Target, an IrrE N-terminal-like domain-containing protein from Candidatus Moranbacteria (possibly one domain of it): MKSYEGINLNAEDIAKAIYDGIKEEMPSEFSLIKWTEENLGIRVKISHTDSKEFKPSGLEYFDPARNIFQIWINSKEPEYRQRFTLCHEIAHIIRNSGLKYGFSTGDIYSAWGEERFCERFAAAFLMPKILFRDKWNSITDGDIWKRARLAKFFGVSGDAIYYRAKELKLGNE

Starting minibinder, 63 residues: MPVRRKLYEVEGTEYLVDTFLREDGTYYSYIIDPDGEVVARYTAPELDDEGVEATIRFVRERR

The predicted pose of the binder on its target:
């Protein structure tokens, strides 16, 4: 059932495979860009802008004249937001390069569609399951700063910590 | 299901923009050209018509 496999891409498993395959102690969003270019044979350009005319947090398009993916990041946003946005945009490129699994335009609107994949991929790459669980357990639940310490460690928002913990069933509160 | 599907005419070209509301209250939009191709994707904290048109122009000027 190959068509079924293409619809049910597991963002967690794909993010883990890439994270573990990068031979760095703690891969970053820039490690992910390098991996993407080297392993998928594509070119990606990242630009930051503080222009008042730039309303997005992040914008992605393919530039056919230069044969390059262009990603624009809003530099007026907090750094943790920029990191997550960048990983999210790279996830679009990774998924689209993997269209061997037969995703269609209709997948944009499904519960397992492109957008949900990219959000879960970004979270799983920036907050890898095993490392997240280990760091979560290393800080007592009585520490009123636990969420903030984890957010600082992973370079994500406090909300991202909350949702990741819920997704991994940590804390049972 | 997109929370908004709207047509925008920018410098003589008509774009369809499908927008989704994410759980964190931000928006994700797909800019679709007349051939049905997704030419750009973006996230934004606000959804307004001026912002959409500015983003389409940004892409047109650089693509």
């Amino acid at each position: 059932m190959k068509s079924y496999e293409g619809i049910n891409l597991n963002a967690e498993d794909i993010a883990k495979a890439i994270y573990d395959g990068i031979k760095e102690e703690m891969p970053s969003e820039f490690s992910l860009i390098k991996w993407t270019e080297e392993n998928l044979g594509i070119r990606v350009k990242i630009s930051h802008t503080d222009s008042k005319e730039f309303k997005p947090s992040g914008l992605e398009y393919f530039d056919p004249a230069r044969n390059i993916f262009q990603i624009w990041i809003n530099s007026k946003e907090p750094e943790y937001r920029q990191r997550f946005t960048l990983c999210h945009e790279i996830a679009h490129i990774i998924r689209n390069s993997g269209l061997k699994y037969g995703f269609s335009t209709g997948d944009i609107y499904s519960a397992w569609g492109e957008e949900r994949f990219c959000e879960r991929f970004a979270a799983a790459f920036l907050m890898p399951k095993i490392l997240f669980r280990d760091k979560w357990n290393s800080i007592t639940d009585g520490d009123i700063w636990k969420r903030a310490r984890l957010a600082k460690f992973f370079g994500v928002s406090g909300d991202a910590i909350y949702y990741r913990a819920k997704e991994l069933k940590l804390g049972n509160e | 299901m997109p929370v908004r599907r709207k047509l925008y005419e920018v410098e003589g070209t008509e774009y369809l923009v499908d927008t989704f509301l994410r759980e964190d209250g931000t928006y994700y939009s797909y800019i679709i050209d007349p051939d049905g191709e997704v030419v750009a994707r973006y996230t934004a904290p606000e959804l307004d018509d001026e912002g959409v048109e500015a983003t389409i122009r940004f892409v047109r000027e650089r693509r």

The site centres on a target strand, S57 to D63, which pairs with the binder's fourth strand. On one side, the binder's helix covers target F54, P56, L59, Y61 and W72. On the other, its sheet meets target I108, Y109 and an acidic surface including E114, E115 and E119. All structures and outcomes here are computed, and none is measured in an assay.

## Design 1

Problem: What happens when the starting binder takes D to F at position 18, A to L at 40 and R to K at 41?

Solution: Computed binding falls steeply. In the binder's sheet, F18 loses the aspartate's hydrogen bond to target Y109, and K41 keeps a salt bridge to target E114 but not E60. These losses may outweigh L40's new packing against target L59 and Y61.

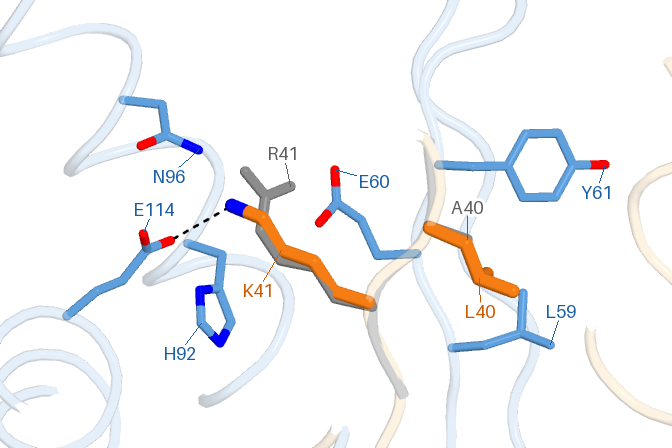
R to K at 41 and A to L at 40 near target L59, E60 and E114, with old side chains gray, new ones orange and target residues blue. Each close-up shows one of several predicted models, with close polar atoms joined by dashes; some don't hold up in repeat predictions, and the text doesn't count them.

## Design 2

Problem: What about F to V at position 58, R to E at 62 and R to N at 63, around the helix's end?

Solution: Predicted affinity is far lower. The original residues cover target F54, L59, Y61 and W72. Smaller replacements may strip that cover, but no reliable pose emerges to confirm it.

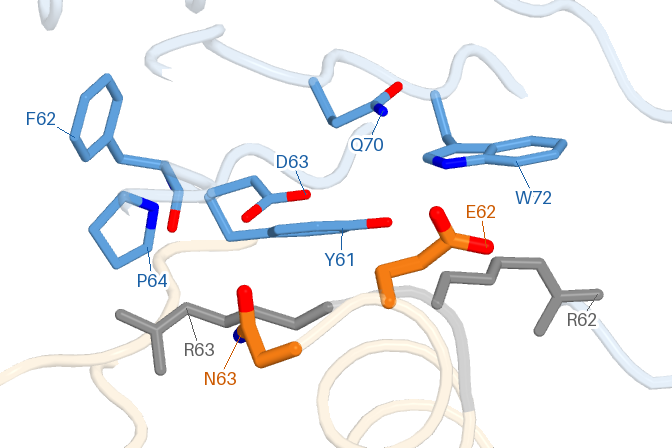
R to E at 62 and R to N at 63, with target Y61, P64 and W72.

## Design 3

Problem: How do R to I at position 5, R to W at 22 and F to P at 58 fare?

Solution: A much weaker binder is expected, and its placement is uncertain. The arginines' polar links to target Y109 and E119 presumably disappear, and proline, lacking a backbone hydrogen bond donor, may disrupt the helix.

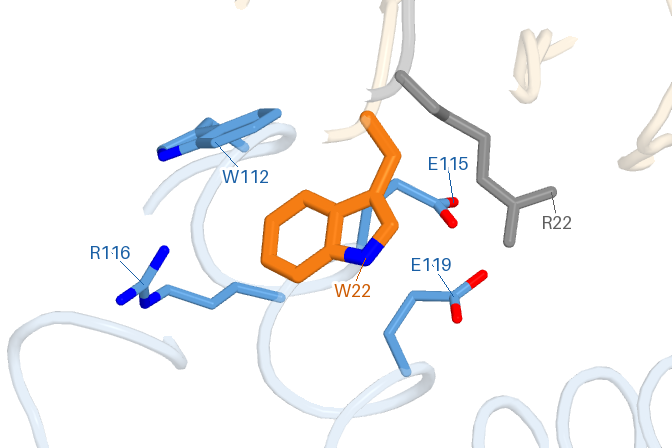
R to W at 22, with target W112, E115 and E119.

## Design 4

Problem: What follows from R to L at position 22, F to W at 58 and R to I at 63?

Solution: Computed binding goes up, and this design becomes the incumbent, the base for further mutations. Binder W58 retains target F54, L59 and W72, while its larger ring also reaches T49, S51 and E53. Binder L22 touches target E119 without the former salt bridge, and I63 keeps only target Y61. Broader packing may help, though no mutation is tested alone.

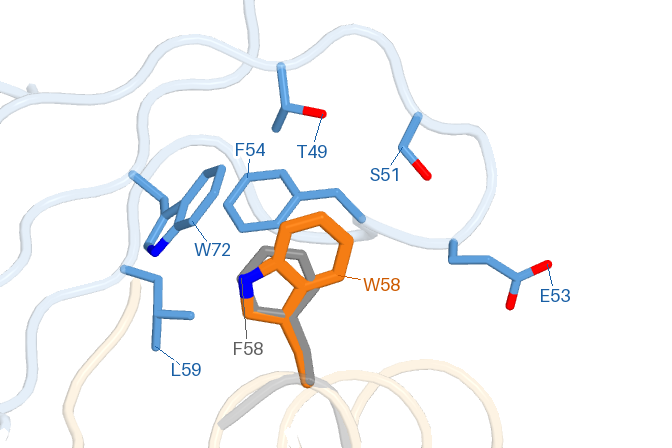
F to W at 58 among target T49, S51, E53, F54, L59 and W72.

## Design 5

Problem: What do L to M at position 22, E to R at 23 and Y to H at 30 do?

Solution: Predicted affinity is about unchanged, so the incumbent stays. In a binder loop, R23 removes a like-charge pairing with target E119 and forms a salt bridge to E167. Binder H30 still hydrogen bonds to target E115 but leaves I108, so gains and losses may cancel.

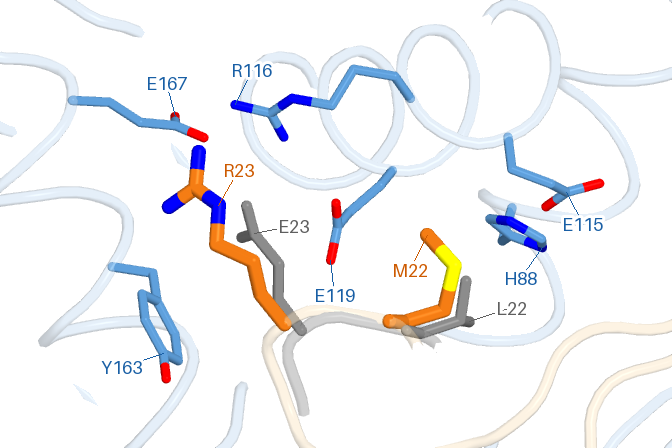
E to R at 23 and L to M at 22 near target E119, Y163 and E167.

## Design 6

Problem: What comes of R to K at position 41, W to I at 58 and V to Y at 59?

Solution: The design is inferior by the score. Lysine again lacks the salt bridge to target E60. On the helix, I58 holds only target F54 and L59, and Y59 keeps target Y61 but loses L59. Either the polar loss or the thinner packing could be responsible.

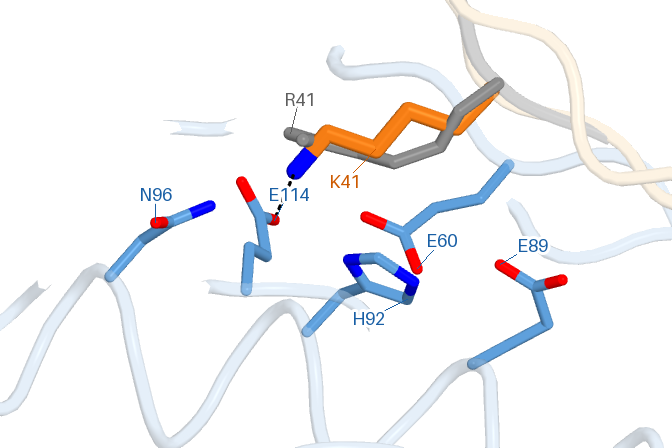
R to K at 41 beside target E60, H92 and E114.

## Design 7

Problem: How does the binder respond to F to S at position 20, A to M at 40 and T to V at 55?

Solution: Computed binding holds roughly level, and the mutations are not kept. Binder S20 gives up target I108 and Y109, M40 only grazes the target strand, and V55 sits against target P56 and L59 as threonine does. The ring at 20 seems dispensable in this combination.

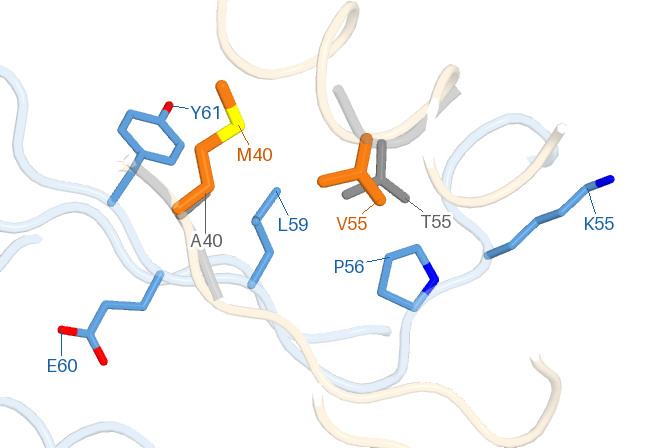
T to V at 55 and A to M at 40 near target P56, L59 and Y61.

## Design 8

Problem: And F to Y at position 20, L to S at 22 and I to V at 63?

Solution: The design roughly ties by the score, leaving the incumbent in place. The ring at 20 shifts from target I108 and Y109 to A111 and W112, while binder S22 scarcely reaches target E119. Valine preserves the contact with target Y61, suggesting a smaller branched side chain suffices.

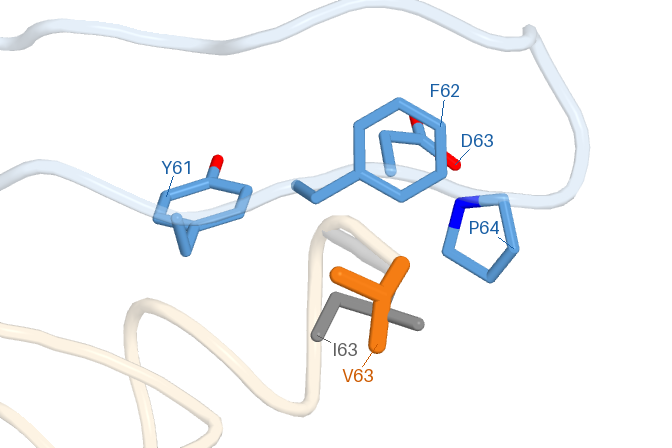
I to V at 63 beside target Y61 and P64.

## Design 9

Problem: What results from Y to G at position 28, Y to F at 42 and R to H at 62?

Solution: Predicted affinity is higher, making this the incumbent. Binder F42 retains target P56 and L59, and H62 retains target W72. On the third strand, G28 surrenders hydrogen bonds to target E89 and H92, while nearby binder Y30 gains contact with target E114 and the E115 backbone. Removing bulk may let the sheet settle, though the contacts do not clearly explain the gain.

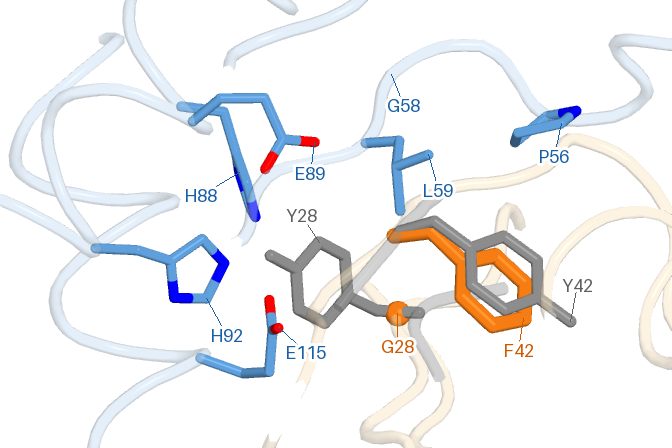
Y to G at 28 and Y to F at 42, with target P56, L59, E89 and H92.

## Design 10

Problem: Where do G to R at position 28, T to V at 55 and I to Y at 63 lead?

Solution: Computed binding drops sharply. Yet binder R28 forms salt bridges to target E89 and E115, and the other two mutations add packing on target P56 and P64. Binder E23 loses its bridge to target R120, and Y30 leaves target H92. Crowding at 28 is possible, but the contacts explain little.

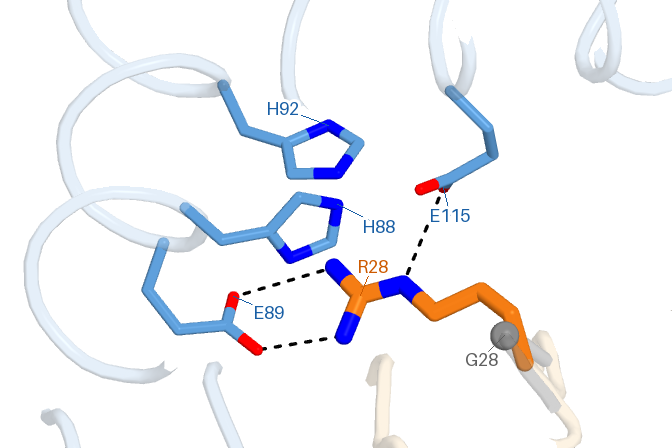
G to R at 28 facing target H88, E89, H92 and E115.

## Design 11

Problem: What is the effect of F to Y at position 20, L to Q at 22 and H to N at 62?

Solution: This is expected to be a weaker binder. The ring at 20 moves to target W112, and binder P2, R5 and D18 lose interactions with target Y109. The polar Q22 and N62 only brush their former target partners, E115 and E119 for one and W72 for the other, suggesting looser packing on both flanks.

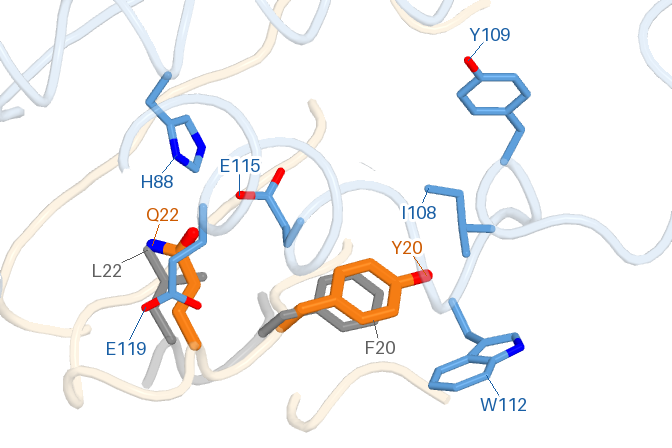
F to Y at 20 and L to Q at 22 near target Y109, W112 and E119.

## Design 12

Problem: How about L to N at position 22, Y to L at 30 and A to Y at 44?

Solution: It is far inferior by the score. Without a ring or hydroxyl, binder L30 trades broad packing and hydrogen bonds to target E115 for contact with A111. Binder N22 also leaves target E115, and hydrogen bonds to Y109 vanish. New packing of binder Y44 against target P56 apparently cannot compensate.

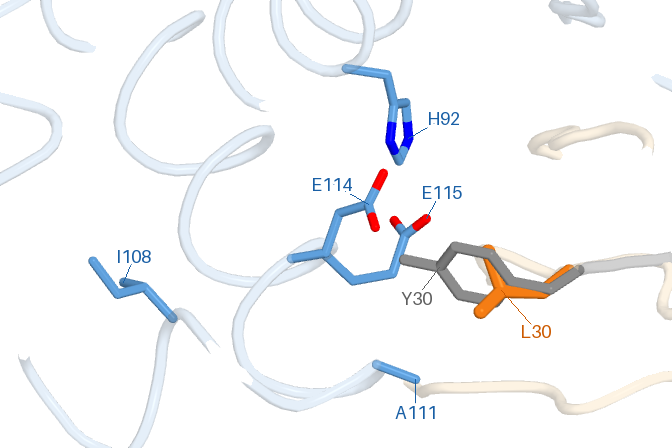
Y to L at 30 among target H92, I108, A111 and E115.

## Design 13

Problem: What happens with I to R at position 32, T to I at 43 and W to Y at 58?

Solution: Predicted affinity is much lower. Binder R32 finds no lasting partner, I43 keeps the strand pairing but cannot hydrogen bond to target E89, and Y58 covers only target F54 and W72. Links to target Y109 also go, so several causes are plausible.

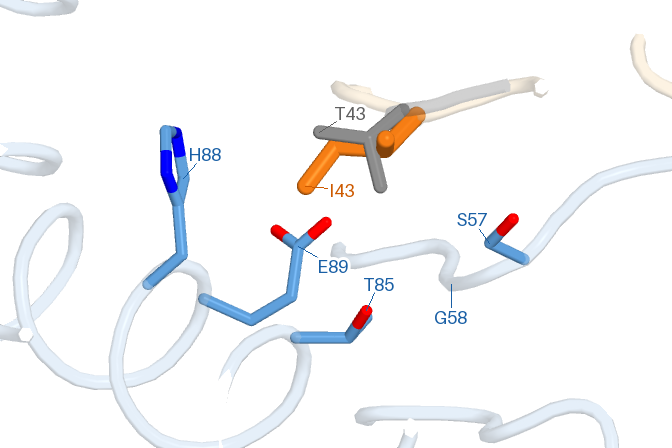
T to I at 43 beside target S57, G58, H88 and E89.

## Design 14

Problem: What if L to R at position 22, W to F at 58 and H to R at 62 restore three starting residues?

Solution: Computed binding hardly moves, and the incumbent stands. Binder F58 loses target T49, S51 and E53, and R62 shifts from target W72 to Y61. Binder R22 may compensate through a salt bridge to target E115 and a hydrogen bond to H88. Tryptophan thus appears replaceable here.

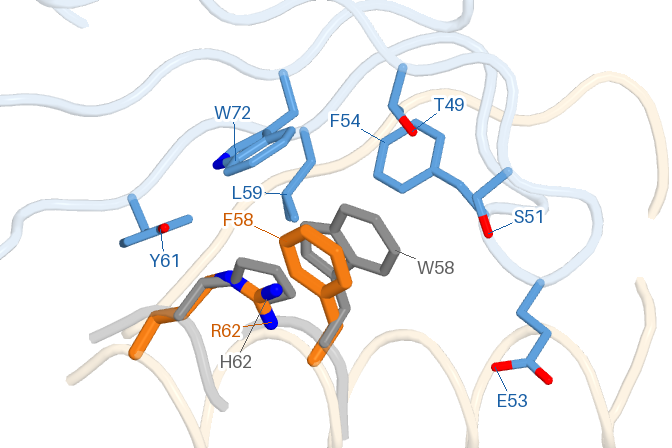
W to F at 58 and H to R at 62, with target F54, L59, Y61 and W72.

## Design 15

Problem: How do F to L at position 20, L to V at 22 and F to K at 42 compare?

Solution: A far weaker binder is predicted. Binder K42 keeps target P56 but loses L59, placing a charge by a nonpolar patch that probably suits a ring better. Binder L20 largely withdraws from target I108 and Y109, and V22 exchanges target E119 for R116.

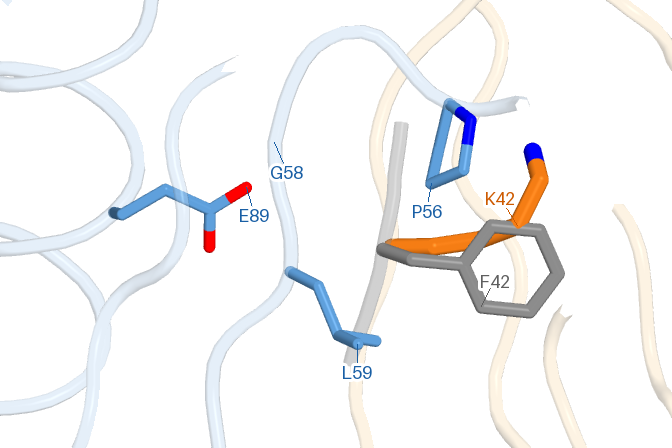
F to K at 42 near target P56 and L59.

## Design 16

Problem: What do E to D at position 23, Y to F at 30 and R to T at 41 bring?

Solution: Computed binding goes down. The shorter binder D23 loses salt bridges to target R116 and R120, and F30 lacks the hydroxyl for bonding to target E115. Binder T41 hydrogen bonds to target E60 and E89 but forfeits arginine's salt bridges. Poorer polar pairing is a likely cause.

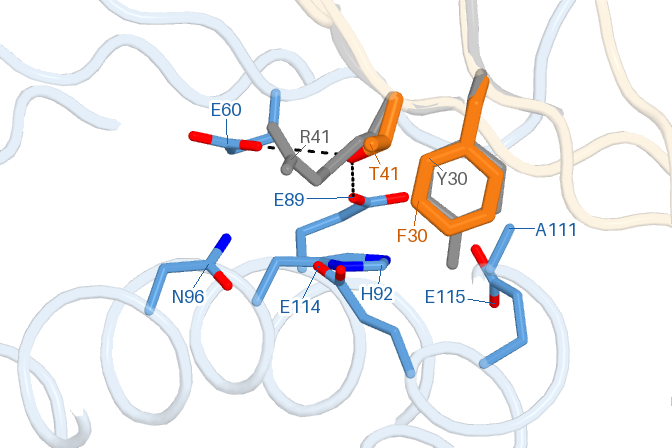
R to T at 41 and Y to F at 30, with target E60, E89, E114 and E115.

## Design 17

Problem: What follows R to K at position 41, T to S at 43 and W to Y at 58?

Solution: The design is greatly inferior by the score. Backbone pairing survives, but binder K41 loses the bridge to target E60, S43 loses target H88 and E89, and Y58 loses target T49, S51 and E53. The costs of these conservative mutations may add up.

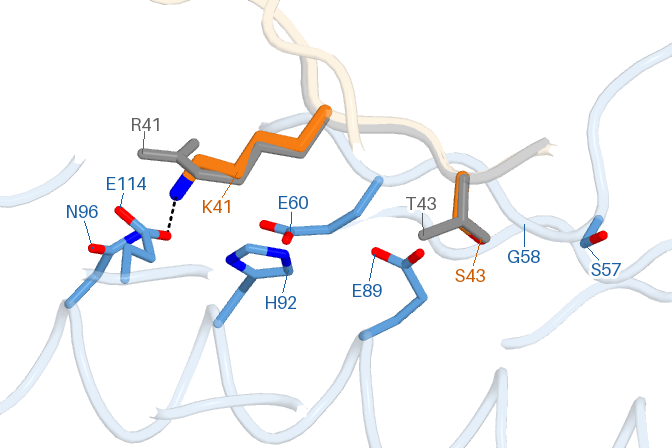
R to K at 41 and T to S at 43 near target G58, E60, E89 and E114.

## What the target wants

Design 9 is the best overall by prediction: MPVRRKLYEVEGTEYLVDTFLLEDGTYGSYIIDPDGEVVARFTAPELDDEGVEATIRWVREHI

It carries R to L at position 22, Y to G at 28, Y to F at 42, F to W at 58, R to H at 62 and R to I at 63.

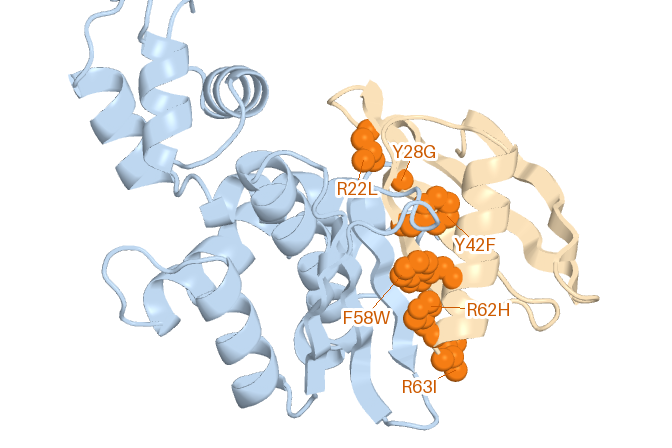
The final complex, with the target pale blue, the binder pale orange and side chains that differ from the start as orange spheres.

Because mutations come in groups, preferences at single positions are inferences. The predictions favor a paired strand with arginine at 41 bridging target E60 and E114, an aromatic ring at 42 over target P56 and L59, and threonine at 43 reaching target H88 and E89. On the helix side, they favor tryptophan or phenylalanine at 58 against target F54, L59 and W72, with branched nonpolar residues at 59 and 63 against target Y61.

Across the sheet, they favor tyrosine at 30 bonding to target E115, glycine at 28, and preserved hydrogen bonds from binder R5 and D18 to target Y109. Positions 20 and 22 appear more tolerant. The predictions disfavor designs with lysine at 41 or 42, leucine at 30, arginine at 28, or valine, isoleucine, proline or tyrosine at 58, and extra contacts alone do not ensure higher predicted affinity.